Shaping a nanobody against a KTSC domain

A phenylalanine on one of the target's strands lies at the heart of this site, ringed by hydrophobic side chains from the nanobody. The target is a KTSC domain-containing protein from Alphaproteobacteria. Every structure and outcome here is computed, not measured.

Target sequence: MEARIDTKEKWRNTMDRYPVTSSNLAEVGYDPELETLEVQFKSGGVYQYFNVTAVMYERLMSADSLGRYFNKEIKGHYPEAKL

Starting nanobody: QVQLVESGGGPVEAGGSLRLSCAASGRTSDIYLMAWFRQAPGKEREFLSVLKWSTGRSSIADSVKGRFTMSRDPAKITVYLQMNGLKPEDTAVYYCAALSSSALDSGPGGEDAFDWGQGTQVTVSS

Here is the predicted structure of the unmutated complex.
Amino acid sequence: MEARIDTKEKWRNTMDRYPVTSSNLAEVGYDPELETLEVQFKSGGVYQYFNVTAVMYERLMSADSLGRYFNKEIKGHYPEAKL
Amino acid sequence: QVQLVESGGGPVEAGGSLRLSCAASGRTSDIYLMAWFRQAPGKEREFLSVLKWSTGRSSIADSVKGRFTMSRDPAKITVYLQMNGLKPEDTAVYYCAALSSSALDSGPGGEDAFDWGQGTQVTVSS
């Protein structure tokens, strides 16, 4: 029964990230409900990019070079916040 | 533009709690996101949390996960930051920010897309 609240579900206010193969990017996460892309760079910085649609995310993840696609199509083109 | 007024800051002992409020006014009908940031002296501004206005869905930064939560009251056009287990390193000016749909349509990205409040000081003593 749900009398004990699952702390995992209660704390789903954070975005999961997964490793990627890229010279610049270490990890990428995406929340389709927030339309928010989260990127950890190999240099150490973590950023969120807002208003990134699921279609744009799919294009990024399908690109020949994640880093080049990100720099060309996403960086500087979306509202962002450094974590 | 959206006007934002933060409140609820002040001195607090380590381990204590505060709830910050941010009331929005002006052109509030097209608010897309609301966010909390903070800036300690001599440091870069740090993102803490974002909330999608239409759904109330939020995300919180790993640095404050488990201690801070973001919520809203749509009737008051207000967002909150509940801060628990406060530490001296949480001492900072806390800023509310809003991102409107019109800013998404008209502008390049970055933090300049947000409307900003004036900030409220939080000081955590040991």

Numbering runs sequentially along each chain, not by an antibody scheme. That phenylalanine is target F50. On one side, the binder's CDR2 meets acidic target residues D31, E33 and E35; on the other, CDR3 covers target P79. We compare each design with the baseline, the best so far.

1. Would you call E111D, in CDR3, beneficial, detrimental or neutral? It is predicted to be detrimental. Binder E111 only grazes target E80, A81 and K82, yet with the shorter aspartate the complex cannot be modelled reliably. Such light contacts do not explain the loss. We keep glutamate.

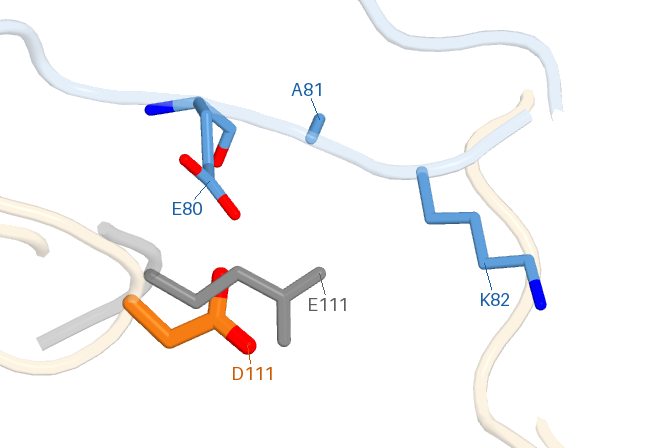
E111D is overlaid on the earlier pose, with the old side chain gray, the new one orange, and target E80, A81 and K82 blue. Throughout, dashed lines are the polar contacts of just the one model drawn; only those that persist from model to model count as bonds in the text.

2. Does L104F, in CDR3, improve binding, or is it a liability? It is a predicted liability. Binder L104 rests against target N51 and P79, while phenylalanine leaves the binding geometry uncertain. Both are hydrophobic, so shape may be what matters. Leucine stays.

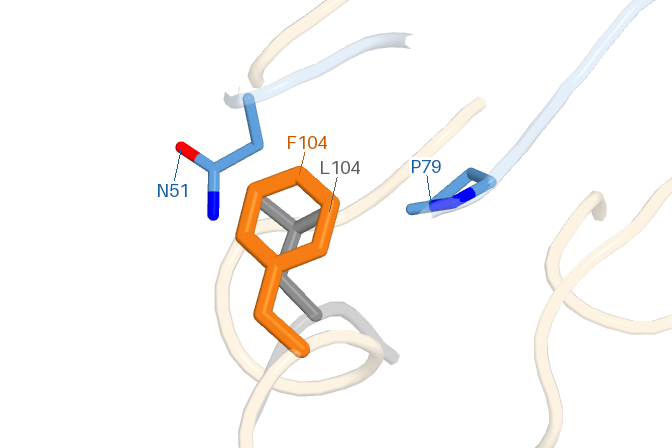
L104F appears beside target N51 and P79.

3. What is your verdict on P108G, in CDR3: help, hindrance or neither? A help, the prediction says. Proline makes no lasting target contact, and glycine only brushes target H77, Y78 and P79. Perhaps a freer backbone lets the loop settle more comfortably. This design becomes the baseline.

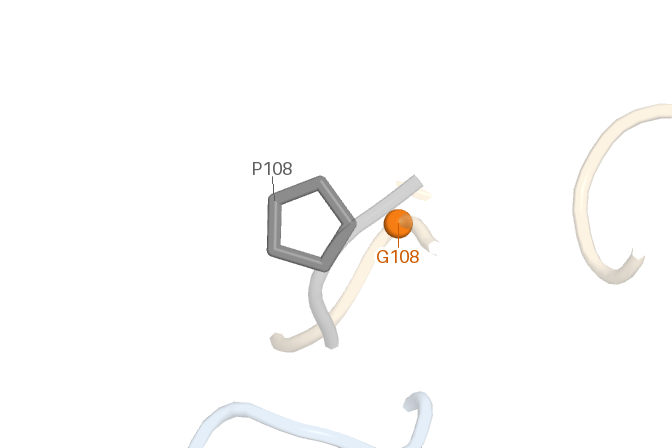
P108G is shown with the old binder overlaid on the new pose and no target residue near enough to draw.

4. Is L104E beneficial, detrimental or neutral? It is computed to be strongly detrimental, and is dropped. Leucine's packing against target N51 and P79 gives way to an unreliable model. A carboxylate probably pays dearly for shedding water beside a nonpolar proline ring.

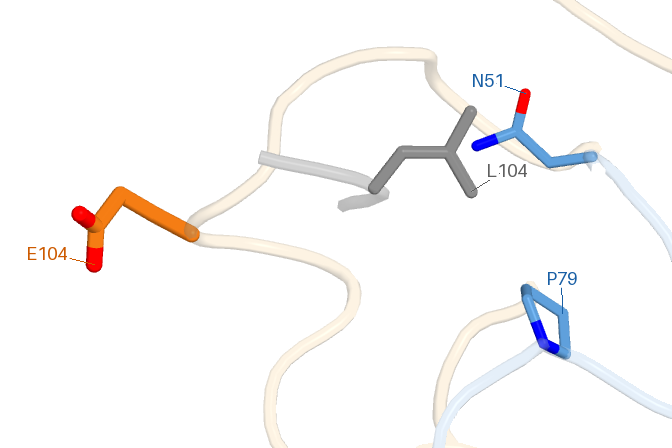
L104E is overlaid on the earlier pose beside target N51 and P79.

5. With G108 now in the binder's loop, does L104F strengthen binding or weaken it? Predicted binding weakens. Leucine still lies against target N51 and P79, and the phenylalanine design again cannot be placed with confidence. The glycine apparently does not help accommodate the ring, so leucine remains.

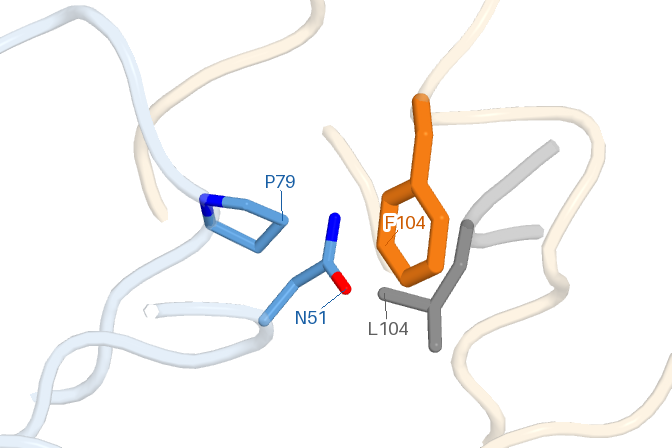
L104F is shown with target N51 and P79.

6. Is S59T, in CDR2, a help, a hindrance or neither? A large predicted hindrance, so serine stays. Binder S59 hydrogen-bonds to the backbone of target N13, whereas threonine yields no trustworthy arrangement. The hydroxyl survives this replacement, so the branch beside the backbone may be at fault.

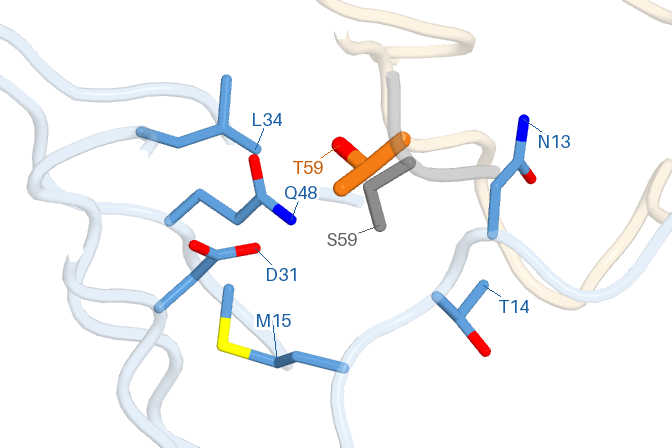
S59T sits among target N13, T14, M15, D31, L34 and Q48.

7. How would you class V50I and R57L in CDR2, together with G109I in CDR3? About neutral in the prediction, so the baseline stands. Binder I50 keeps valine's contact with target F50 and adds L34 and T36. Binder I109 packs against target G76, H77 and Y78, which glycine only skims. Binder L57 still touches target E33 and L34 but forfeits arginine's salt bridges to D31 and E33. Added packing may offset lost charge pairing, though we cannot separate the effects.

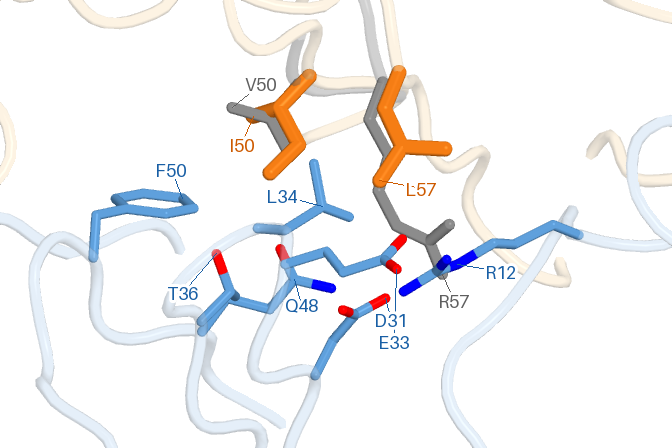
R57L and V50I appear with target residues including D31, E33, L34, T36 and F50.

8. Does S58P, in CDR2, improve binding, or is it a liability? It is a severe predicted liability, and is discarded. Serine lightly touches target N13 and L34; with proline, no dependable complex emerges. Proline removes the backbone NH and restricts the chain, which could distort this stretch.

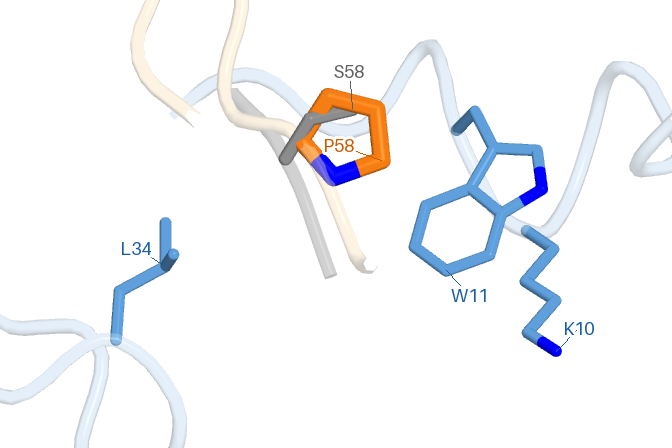
S58P is overlaid on the earlier pose near target K10, W11 and L34.

9. What do you make of binder V50Q: help, hindrance or neither? A large help to predicted binding, and our new baseline. Valine packs only against target F50. Glutamine keeps that contact, reaches target L34, and hydrogen-bonds to target T36 and Q48. Its amide seems to satisfy polar groups beside the aromatic ring, outweighing the loss of binder S59's hydrogen bond to target N13.

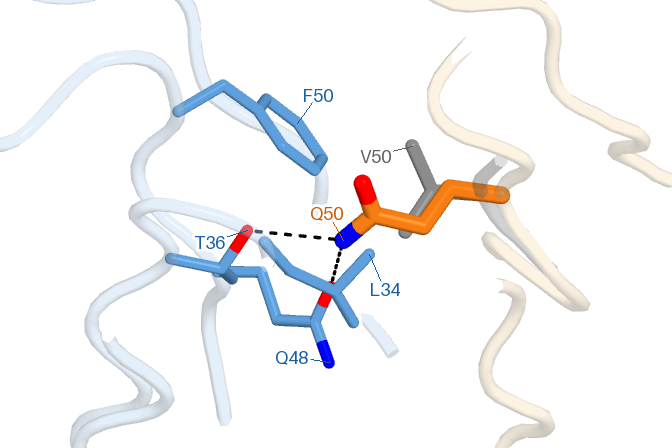
V50Q faces target L34, T36, Q48 and F50.

10. Would you judge Y32W, in CDR1, beneficial, detrimental or neutral? Detrimental, as modelled. Tyrosine hydrogen-bonds to target E35 and leans on target N51. Tryptophan retains only the packing, although binder I60 gains contact with target N13. The missing hydroxyl is the likely cost, and we keep tyrosine.

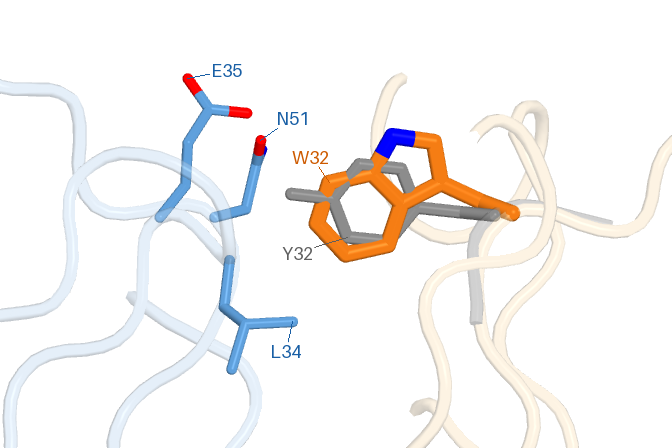
Y32W appears with target L34, E35 and N51.

11. Do L104N, E111G and A113T, all in CDR3, together improve binding or impair it? They are predicted to impair it badly, and none is kept. In the baseline, binder L104 and A113 both cover target P79, while binder E111 skims target E80 to K82. The new design has no reliable placement. Making the proline's partners polar is a plausible cause, but no single replacement can be blamed.

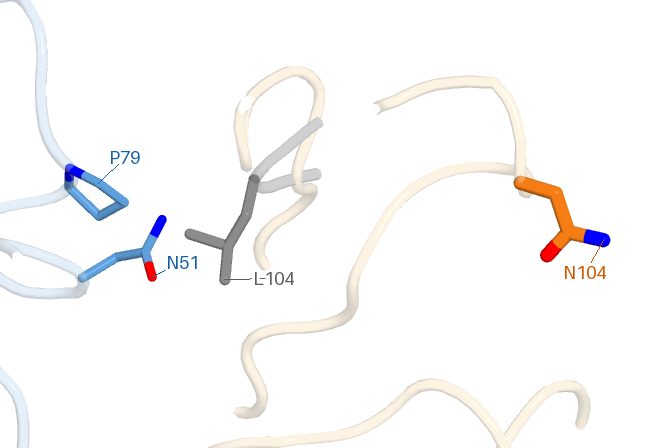
L104N is overlaid on the earlier pose beside target N51 and P79.

12. Your verdict on S59R: help, hindrance or neither? A major hindrance in the computation, so serine remains. Serine now only brushes target N13 and L34. Arginine packs against target M15 and L34, forms a salt bridge with E38, and hydrogen-bonds to Q48. Meanwhile, binder Q50 loses its own bond to target Q48. Arginine may displace an interaction worth more than everything it adds.

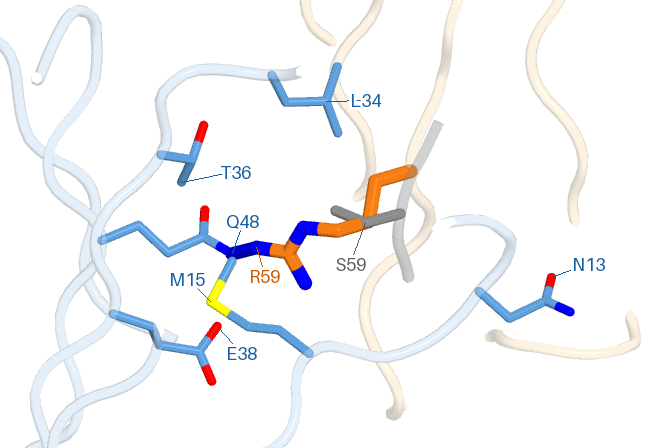
S59R lies among target N13, M15, L34, T36, E38 and Q48.

13. Which word suits Y32D: beneficial, detrimental or neutral? Detrimental, by a wide predicted margin, and we set it aside. Tyrosine's contacts with target E35 and N51 vanish, and aspartate finds no steady partner. Binder K52 also loses its hydrogen bond to the backbone of target E33. Aspartate is probably too short, and its charge ill suited to this acidic patch.

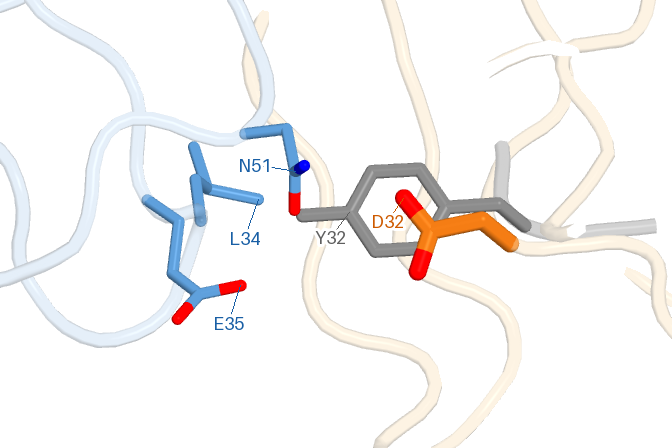
Y32D is shown with target L34, E35 and N51.

14. Does S58I in CDR2, combined with S101R and G109R in CDR3, improve binding, or is the set a liability? It improves predicted binding, and all three enter the baseline. Binder position 58 trades a backbone hydrogen bond with target N13 for packing against target K10 and N13. Where glycine made glancing contact, binder R109 lies along target G76, H77 and Y78 and hydrogen-bonds to the G76 backbone. Binder position 101 has no steady contact either way, and binder K52 stops packing against target L34. The added packing may explain the gain, but no replacement is tested alone.

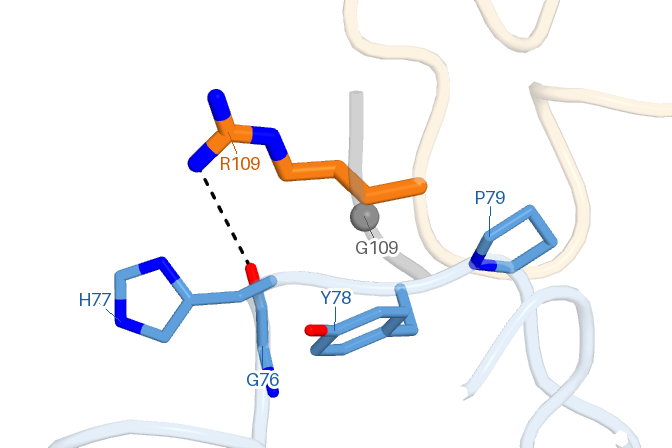
G109R appears beside target G76, H77, Y78 and P79.

15. Is K52V, in CDR2, a help, a hindrance or neither? A serious hindrance to predicted binding, so lysine stays. It forms a salt bridge with target E35 and a hydrogen bond to the backbone of target E33. Valine's side chain can supply neither, which may be why no convincing complex is found.

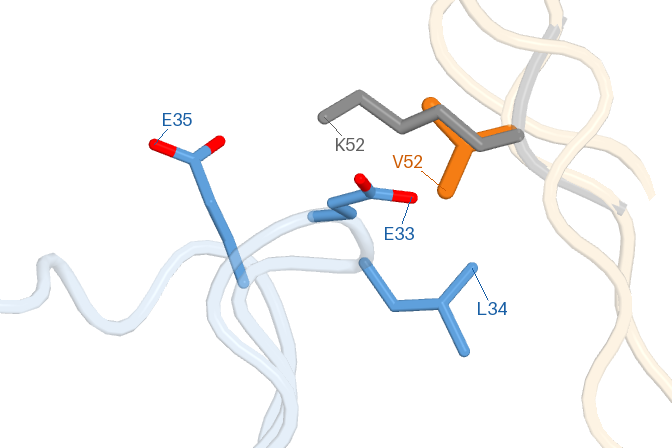
K52V is overlaid on the earlier pose near target E33, L34 and E35.

16. Does G110R, in CDR3, strengthen binding or weaken it? It is expected to weaken it, and glycine is retained. Binder G110 makes backbone-to-backbone hydrogen bonds with target Y78 and E80, whereas arginine merely grazes target P79. Having no side chain probably lets the two backbones approach closely.

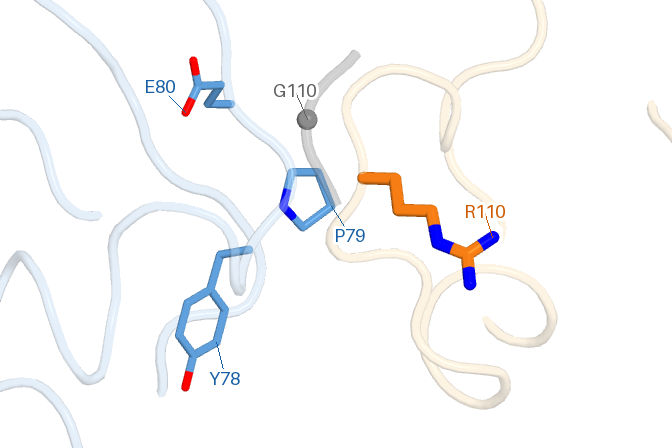
G110R is shown with target Y78, P79 and E80.

The best overall is design 14, carrying V50Q, S58I, S101R, P108G and G109R. Its predicted binding is far better than the starting nanobody's, and its interface is modelled confidently.

Final sequence: QVQLVESGGGPVEAGGSLRLSCAASGRTSDIYLMAWFRQAPGKEREFLSQLKWSTGRISIADSVKGRFTMSRDPAKITVYLQMNGLKPEDTAVYYCAALSRSALDSGGRGEDAFDWGQGTQVTVSS

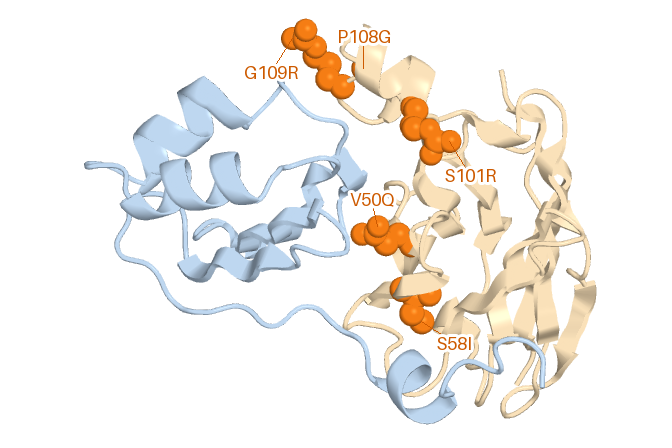
The final complex shows the target in pale blue, the binder in pale orange, and side chains changed from the start as orange spheres.

So what does this target want from a binder? At the center, the predictions favor hydrophobic binder L33, F47 and F114 around target F50, with glutamine at binder position 50 bonding to target T36 and Q48. At the acidic patch, they favor donors and positive charge: binder Y32 and K52 for target E35, and binder R57 for target D31 and E33, although R57 is replaced without net cost in one combined design.

In CDR3, they favor nonpolar L99, L104 and A113 over target P79, and glycine at binder positions 108 and 110. Binder R109 and I58 are supported only as part of a set. The framework contributes too, with binder E44 and F47 engaging target K82, and binder G66, T69 and Q82 meeting target W11.

In the binder, the predictions disfavor phenylalanine or glutamate at 104, proline at 58, threonine or arginine at 59, arginine at 110, aspartate at 111, and giving up Y32 or K52. They warn especially against new contacts that come at the expense of the central glutamine's hydrogen bonds.